Shaping a minibinder for the Barwin domain of pro-hevein

The binder covers a patch of loops, strands and helices on the Barwin domain of pro-hevein, from the rubber tree Hevea brasiliensis. This surface mixes aromatic and aliphatic side chains with charged groups and exposed backbone.

Target sequence: GSASNVLATYHLYNSQDHGWDLNAASAYCSTWDANKPYSWRSKYGWTAFCGPVGAHGQSSCGKCLSVTNTGTGAKTTVRIVDQCSNGGLDLDVNVFRQLDTDGKGYERGHITVNYQFVDCGD

Starting binder, 78 residues: METPEEKIEFVKKNDGKGIEEKLEYVNELLKNADKFSLELKKEVLLAANMLFYRLPFKDIPKEIYKLYQALYVDIRNN

Structure prediction before any mutation:
Amino acid sequence: GSASNVLATYHLYNSQDHGWDLNAASAYCSTWDANKPYSWRSKYGWTAFCGPVGAHGQSSCGKCLSVTNTGTGAKTTVRIVDQCSNGGLDLDVNVFRQLDTDGKGYERGHITVNYQFVDCGD
Amino acid sequence: METPEEKIEFVKKNDGKGIEEKLEYVNELLKNADKFSLELKKEVLLAANMLFYRLPFKDIPKEIYKLYQALYVDIRNN
Repeated sequence: GSASNVLATYHLYNSQDHGWDLNAASAYCSTWDANKPYSWRSKYGWTAFCGPVGAHGQSSCGKCLSVTNTGTGAKTTVRIVDQCSNGGLDLDVNVFRQLDTDGKGYERGHITVNYQFVDCGD
Repeated sequence: METPEEKIEFVKKNDGKGIEEKLEYVNELLKNADKFSLELKKEVLLAANMLFYRLPFKDIPKEIYKLYQALYVDIRNN
């Protein structure tokens, strides 16, 4: 599934600073995924998911999205570790910085993205 | 004595000034957030995000970050 022109905000999960520990980040998906191997937890940057296409809650935990900033064309793959209520994505701040290559999103508090569910390759 | 809304606006200013004072205001806002409406909680979270975005993680005091995380979880669950 895919969606276009979706709101993406940011949150300071700071996954690397927390050793990629889902419990330390208070992530919703930690109930099911906290004991995944380090290589799984650290493979992709993290996001919360509540977008218009795809299941919300537990059934999307651990799935991967290809996310493109419509304003810049910047693109990356992320793993869903959390739920949100903004109707879109809530990206770890480091993922947000990676996508916000023109710097215009941070003061606004968000960017507009397209996303597509993709195979995580694990 | 500033209102929560005035503290939020001061914190949000991207002027490179008063970082310690902005951190103090964020701490006060976070400590009182359980008294705020959902909409004001979201404004506090945005103000904290805008300040923290500009700081090295090590420069964010641990107790402030813990309150920030608690507010985030509270908002996520509502």

All structures and binding effects described here are computed, and none is measured. Each candidate carries one or more swaps in the binder and is compared with the template, the best design up to that point.

What does p.Asn14Asp do at a binder loop position that only grazes target Tyr106 and Glu107?

Prediction: The computed effect is neutral, and the template stays. The aspartate forms a hydrogen bond to target Tyr106 while binder Arg54 loses its own, so the changes may cancel.

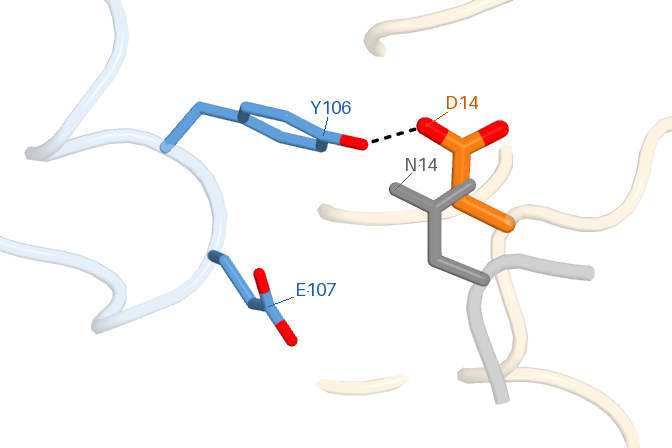
The p.Asn14Asp site, with the old side chain gray, the new one orange, and target Tyr106 and Glu107 blue. These views use one predicted model apiece and draw its polar contacts as dashes; a bond that most other predictions lack is treated as absent in the text.

Binder Glu21, in helix 2, has no lasting contact with the target. Does reversing its charge with p.Glu21Lys matter?

Prediction: Modelled binding is about the same, and the swap is dropped. Lysine finds no partner either, and contacts lost at binder Asn49 and Tyr72 carry no evident cost.

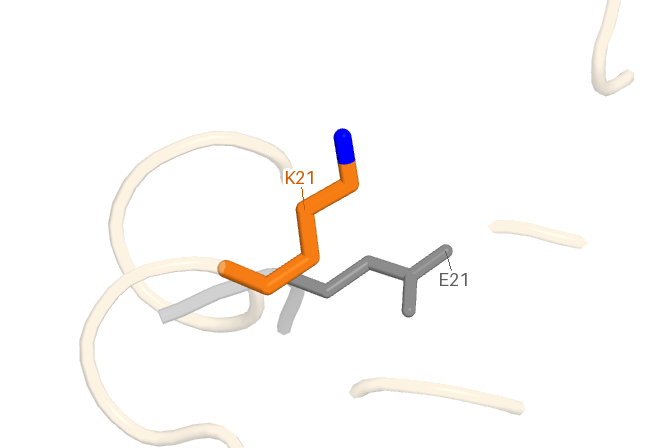
The p.Glu21Lys site, with no target residue near enough to draw.

In helix 4, binder Tyr72 lies against target His11, Tyr13 and Asp90, hydrogen bonding to Tyr13 and Asp90. How does p.Tyr72His fare?

Prediction: The predicted effect is strongly positive, and this candidate becomes the template. Histidine still rests on target His11 and Tyr13 and bonds to Asp90, while binder Gln69 shifts its hydrogen bonding from target His11 and Ala25 to the Ala24 backbone. A smaller polar ring may fit this acidic site more comfortably, though the contacts alone do not explain so large a gain.

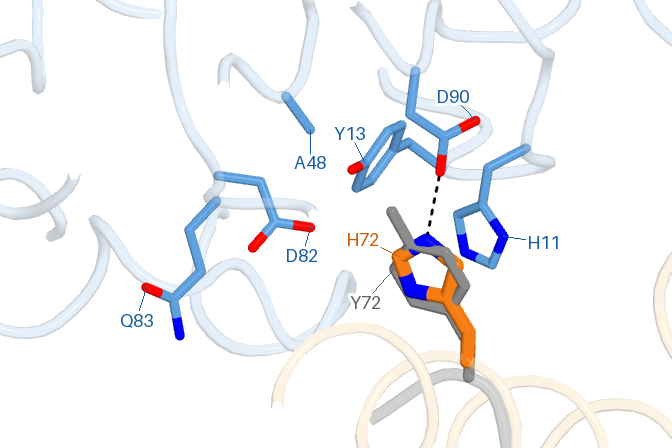
The p.Tyr72His swap among target His11, Tyr13, Asp82 and Asp90.

Binder Tyr53, in helix 3, sits against target Tyr10, Val93, Arg97 and Tyr106. In helix 4, Tyr68 bonds to target His11 and the Leu12 backbone, Gln69 to the target Ala24 backbone, and His72 to target Asp90. What follows from p.Tyr53Trp + p.Tyr68Asn + p.Gln69Thr + p.His72Arg?

Prediction: This candidate is predicted to bind more weakly and is set aside. Trp53 keeps the old contacts and Arg72 forms salt bridges with target Asp82 and Asp90, but Asn68 and Thr69 hardly reach the target. Shortening those side chains may outweigh the new charge pairing, although no swap is isolated.

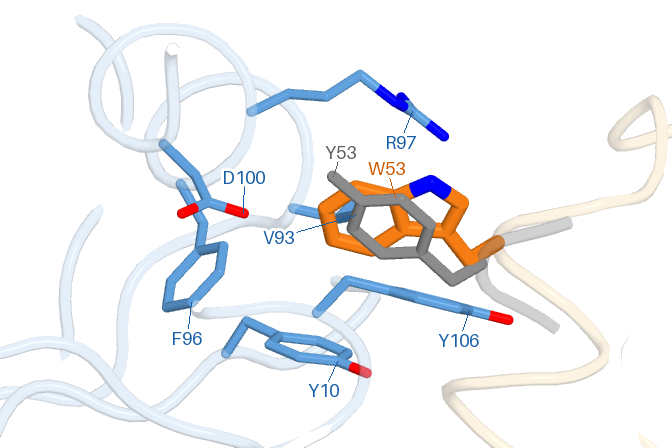
The p.Tyr53Trp swap beside target Tyr10, Val93, Phe96, Arg97 and Tyr106.

Binder Met50, in helix 3, leans on target Glu107 and bonds through its backbone to target Tyr106. What is the effect of p.Met50Arg?

Prediction: No real change is computed, so the template stands. Arginine makes a salt bridge with target Glu107 and bonds to its backbone. The cost of stripping water from these charges may offset their attraction.

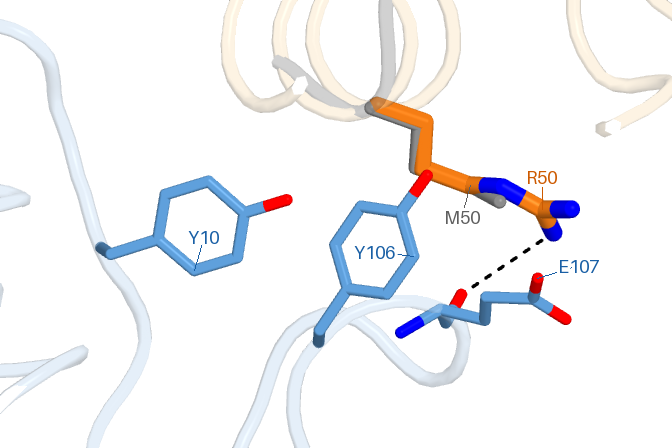
The p.Met50Arg swap near target Tyr10, Tyr106 and Glu107.

Binder loop residue Ile60 just brushes target Leu12. What happens with the bulkier p.Ile60Trp?

Prediction: The predicted effect is neutral, and isoleucine stays. Tryptophan settles onto target Leu12, but binder Phe52 loses that contact and binder Arg54 lets go of target Tyr106. This looks like an even trade.

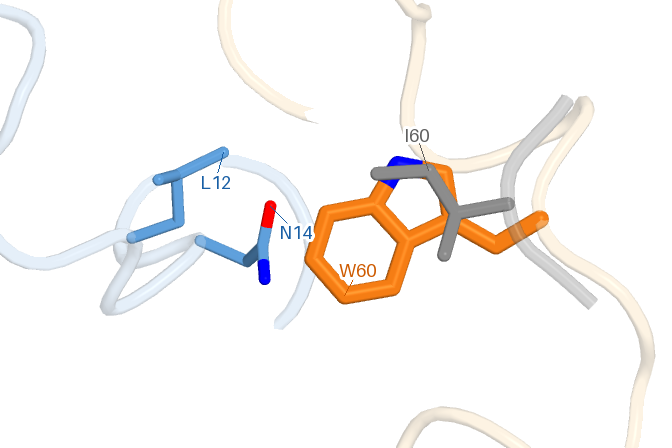
The p.Ile60Trp swap with target Leu12 and Asn14.

Binder Tyr25, in helix 2, has no steady partner. Met50 touches target Tyr106 and Glu107, loop residue Phe57 covers target Asn14 and Asp17, and His72 meets target His11, Tyr13 and Asp90. How does p.Tyr25Lys + p.Met50Ala + p.Phe57Leu + p.His72Lys compare?

Prediction: The computed effect is probably negative, and the template is kept. Lys25 makes no contact, Ala50 only skims target Tyr10, and Leu57 keeps the old partners. Lys72 pairs with target Asp82 and Asp90 but leaves Tyr13. Reduced packing at binder positions 50 and 72 could be responsible.

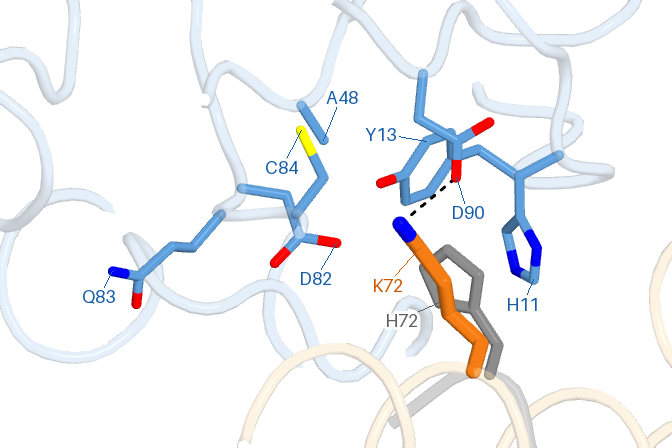
The p.His72Lys swap among target His11, Tyr13, Asp82 and Asp90.

Binder Phe57 rests on target Asn14 and Asp17, while Tyr65, in binder helix 4, touches target His18 and bonds to the Leu12 backbone. What does p.Phe57Leu + p.Tyr65Leu do?

Prediction: The pair is computed to be unfavorable and is not kept. Leu57 preserves its contacts, but Leu65 scarcely meets the target, and binder His72 loses its bond to target Asp90. Losing tyrosine's reach and hydroxyl is a plausible cause, though the swaps cannot be separated.

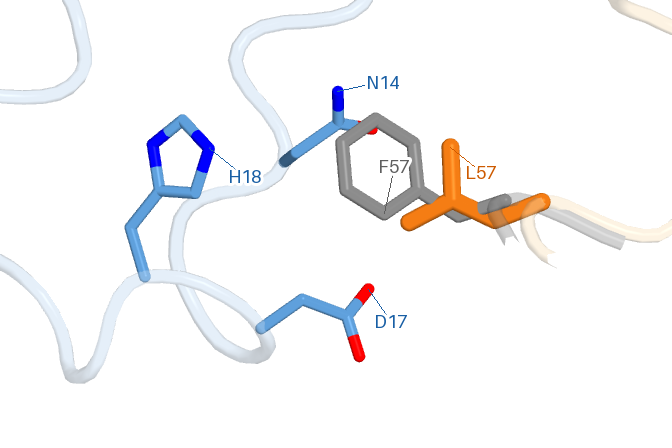
The p.Phe57Leu swap near target Asn14, Asp17 and His18.

Binder Asn49, in helix 3, lies against target Tyr10 and bonds to its backbone, and binder His72 engages target His11, Tyr13 and Asp90. What comes of p.Asn49Phe + p.His72Thr?

Prediction: Binding is predicted to be much weaker, so the template stays. The binder cannot be placed reliably on the target, leaving no new contacts to interpret. Phenylalanine cannot make asparagine's side-chain hydrogen bonds and threonine may be too short for the acidic site, but both explanations are conjecture.

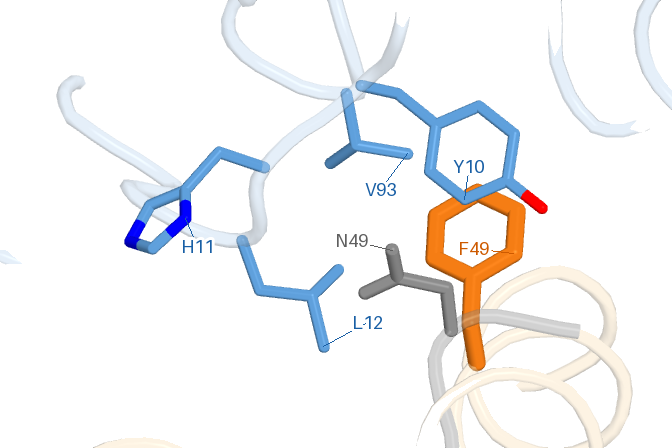
The p.Asn49Phe swap with target Tyr10, His11, Leu12 and Val93.

Binder Arg54, in helix 3, touches and hydrogen bonds to target Tyr106, while binder His72 bonds to target Asp90. Where does p.Arg54Lys + p.His72Tyr lead?

Prediction: The predicted effect is negative, and neither swap is kept. Lys54 touches target Tyr106 without the bond, and Tyr72 resumes its original contacts. The tyrosine is the likelier cause, since the opposite swap was favorable on its own.

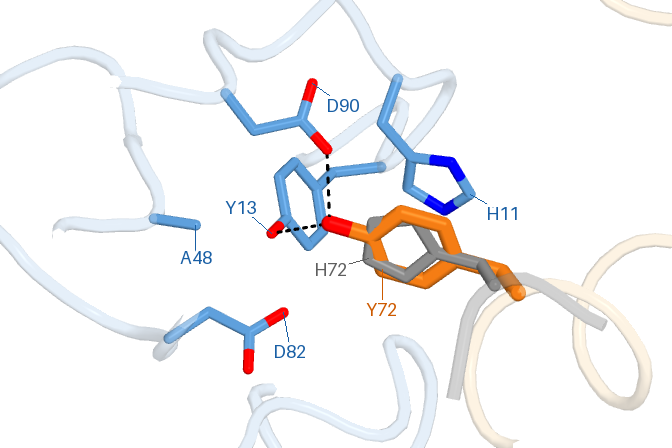
The p.His72Tyr swap beside target His11, Tyr13, Asp82 and Asp90.

Binder Lys7, in helix 1, has no stable contact, and His72 sits at target His11, Tyr13 and Asp90. At the binder's C-terminal end, Asn77 bonds to target Gln83 and Asn78 grazes target Ser85. What about p.Lys7Met + p.His72Tyr + p.Asn77Ser + p.Asn78Gln?

Prediction: This set is computed to be strongly unfavorable and is discarded. Met7 and Gln78 alter no contacts of their own, Tyr72 sits as it originally did, and Ser77 loses target Gln83. Giving up histidine probably contributes, perhaps compounded by the missing bond.

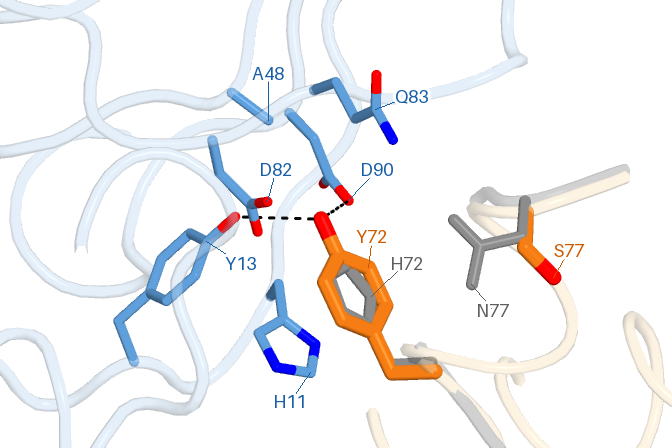
The p.His72Tyr + p.Asn77Ser swaps with target His11, Tyr13, Gln83 and Asp90.

Binder loop residue Phe36 has no regular partner, Met50 touches target Tyr106 and Glu107, Phe57 covers target Asn14 and Asp17, and His72 bonds to target Asp90. How does p.Phe36Tyr + p.Met50Leu + p.Phe57Lys + p.His72Tyr turn out?

Prediction: Computed binding is essentially unchanged, and the template holds. Tyr36 stays unengaged, Leu50 touches target Glu107, and Lys57 forms a salt bridge with target Asp17. Tyr72 bonds to target Asp82 as well as Tyr13 and Asp90. The salt bridge or the altered tyrosine contacts may make up for the loss of histidine.

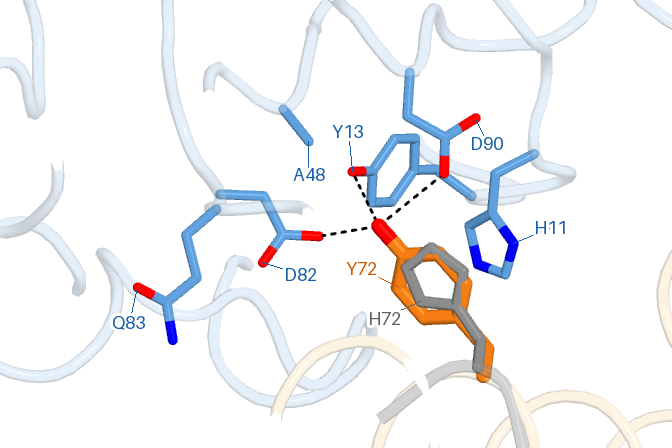
The p.His72Tyr swap among target His11, Tyr13, Asp82 and Asp90.

Binder Phe52, in helix 3, rests on target Leu12. Tyr65 engages target Leu12 and His18, His72 bonds to target Asp90, and Asn78 brushes target Ser85. What results from p.Phe52Tyr + p.Tyr65Ile + p.His72Arg + p.Asn78Gln?

Prediction: The modelled effect is neutral, and nothing carries forward. Tyr52 keeps target Leu12, Ile65 hardly reaches target His18, and Gln78 has no steady contact. Arg72 makes salt bridges with target Asp82 and Asp90 and bonds to Tyr13 and the Gln83 backbone, possibly balancing the loss at binder position 65.

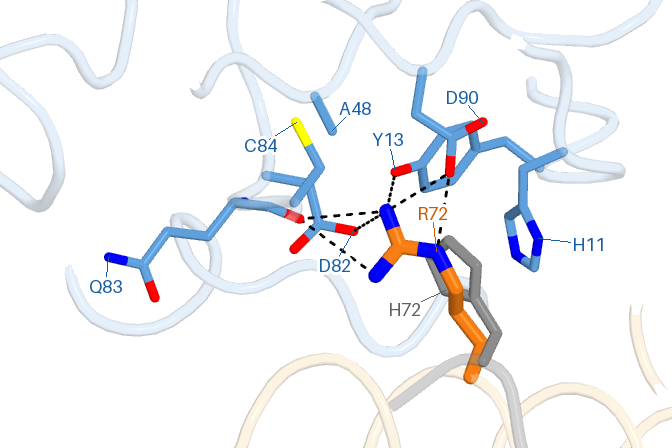
The p.His72Arg swap with target His11, Tyr13, Asp82, Gln83 and Asp90.

Binder Asn14 lightly touches target Tyr106 and Glu107, and binder Leu46, in helix 3, just reaches target Gly109. What does p.Asn14Ile + p.Leu46Phe bring?

Prediction: The candidate is predicted to bind more tightly and becomes the template. Ile14 nestles against target Tyr106 and Glu107, and Phe46 against target Arg108 and Gly109. Nonpolar side chains seem to fill out a loosely covered edge, though either swap could supply most of the gain.

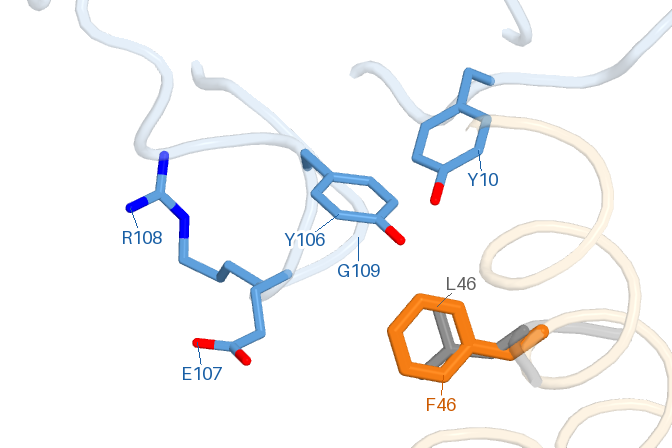
The p.Leu46Phe swap near target Tyr106, Glu107, Arg108 and Gly109.

Binder Glu2, near the N terminus, and Leu45, in helix 3, lack steady contacts. Phe57 lies on target Asn14, Asp17 and His18, and Asn78 skims target Ser85. How does p.Glu2Lys + p.Leu45Tyr + p.Phe57Lys + p.Asn78Gln fare?

Prediction: The combination is computed to be favorable, and all four swaps enter the template. Tyr45 lies against target His11 and hydrogen bonds to it and to Asp90, while Lys57 forms a salt bridge with target Asp17. Lys2 and Gln78 have no lasting partners, so the new polar contacts are the likely source, in unknown shares.

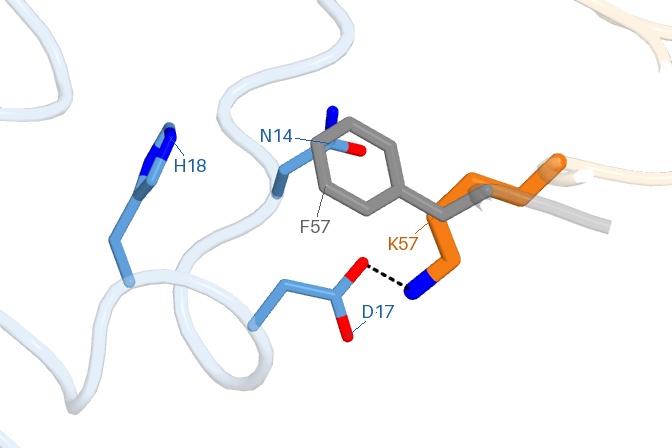
The p.Phe57Lys swap beside target Asn14, Asp17 and His18.

Binder Asn27, in helix 2, makes no sustained contact, and binder Lys57 pairs with target Asp17. What is the effect of p.Asn27Glu + p.Lys57Leu?

Prediction: Weaker binding is predicted, and the template remains. Glu27 finds no partner, and Leu57 touches target Asn14 and Asp17 but cannot form a salt bridge. Hydrogen bonds also drop out at binder Tyr45, Asn49 and Tyr65. This fits a preference for positive charge near target Asp17, without ruling out a cost from the added glutamate.

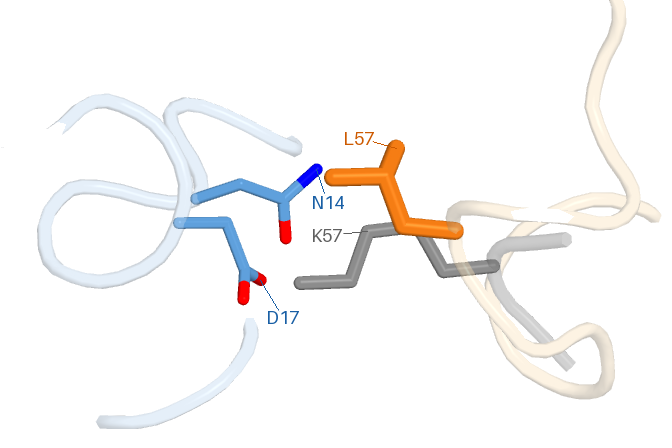
The p.Lys57Leu swap with target Asn14 and Asp17.

Binder Arg54 now leans on target Tyr106 without a hydrogen bond. What happens when p.Arg54Gly removes the side chain?

Prediction: The predicted effect is neutral, and arginine is retained. Glycine makes only a glancing contact with target Tyr106. Either the arginine contributes little, or new contacts at binder Tyr45, Phe46 and Gln69 compensate.

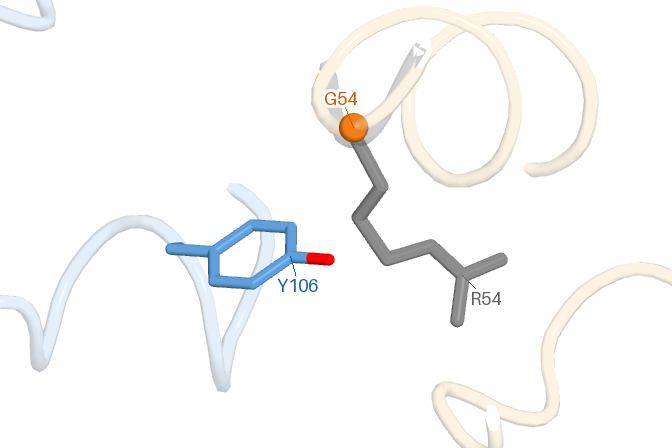
The p.Arg54Gly swap next to target Tyr106.

Binder Val73, in helix 4, only brushes target Ser26. Does p.Val73Ser make a difference?

Prediction: The swap is computed to be unfavorable, so valine stays. Serine touches target Ser26 just as lightly, so the direct contact does not explain the result. Binder His72 switches from target Asp82 to Asp90 and binder Tyr45 loses its bond to that Asp90, which may point to an indirect effect.

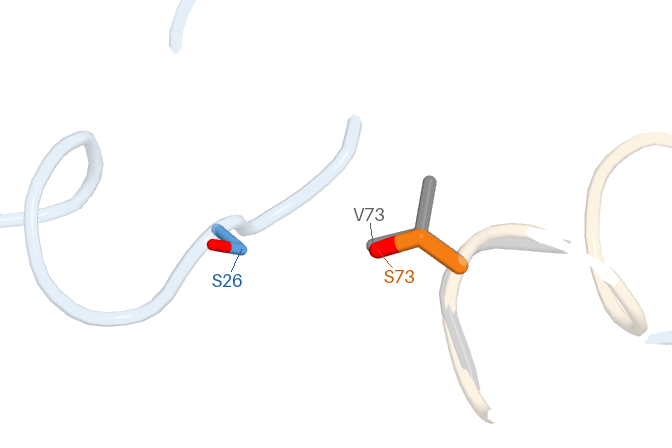
The p.Val73Ser swap next to target Ser26.

With binder Arg54 resting on target Tyr106, what does the uncharged p.Arg54Gln do?

Prediction: Modelled binding hardly changes, and the template is kept. Glutamine rests on the same ring, and binder Tyr45 loses its packing against target His11. As with glycine, the result suggests that position 54 needs no charge.

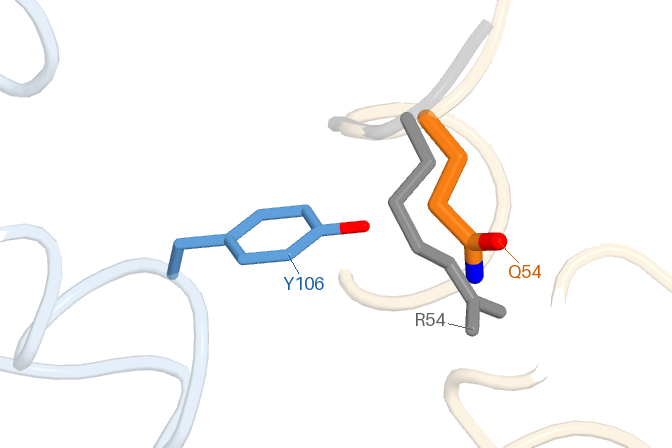
The p.Arg54Gln swap beside target Tyr106.

The best design overall carries p.Glu2Lys + p.Asn14Ile + p.Leu45Tyr + p.Leu46Phe + p.Phe57Lys + p.Tyr72His + p.Asn78Gln. It is predicted to bind much more tightly than the starting binder, and its interface is modelled with confidence.

Final sequence: MKTPEEKIEFVKKIDGKGIEEKLEYVNELLKNADKFSLELKKEVYFAANMLFYRLPKKDIPKEIYKLYQALHVDIRNQ

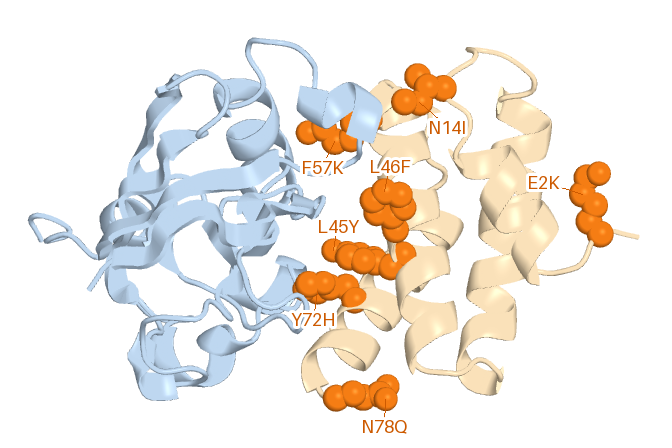
The whole final complex, with the target pale blue, the binder pale orange, and side chains that differ from the start as orange spheres.

The predictions favor a binder whose helices 3 and 4 carry the interface, with polar rings facing target His11, Asp82 and Asp90. The clearest preference is histidine over tyrosine at binder position 72. Arginine and lysine form salt bridges there, but appear in no improved candidate. Also favored, though only as parts of combinations, are a hydrogen-bonding tyrosine at binder position 45, lysine at 57 opposite target Asp17, and nonpolar side chains at 14 and 46 against the target stretch from Tyr106 to Gly109.

The modelled interface also rests on residues present from the start. Binder Asn49, Tyr65 and Tyr68 hydrogen bond to the target backbone between Tyr10 and Tyr13, and binder Phe52 covers target Leu12. Binder Tyr53 places an aromatic ring among target Tyr10, Val93, Phe96, Arg97 and Tyr106, and binder Arg76, which is never varied, pairs with target Asp82.

Binder position 54 is tolerant, and added charge at 50 or bulk at 60 brings no predicted gain. The predictions argue against serine at 73 and, from combined swaps only, against shortening 68 and 69, placing leucine at 57 and 65, or pairing phenylalanine at 49 with threonine at 72.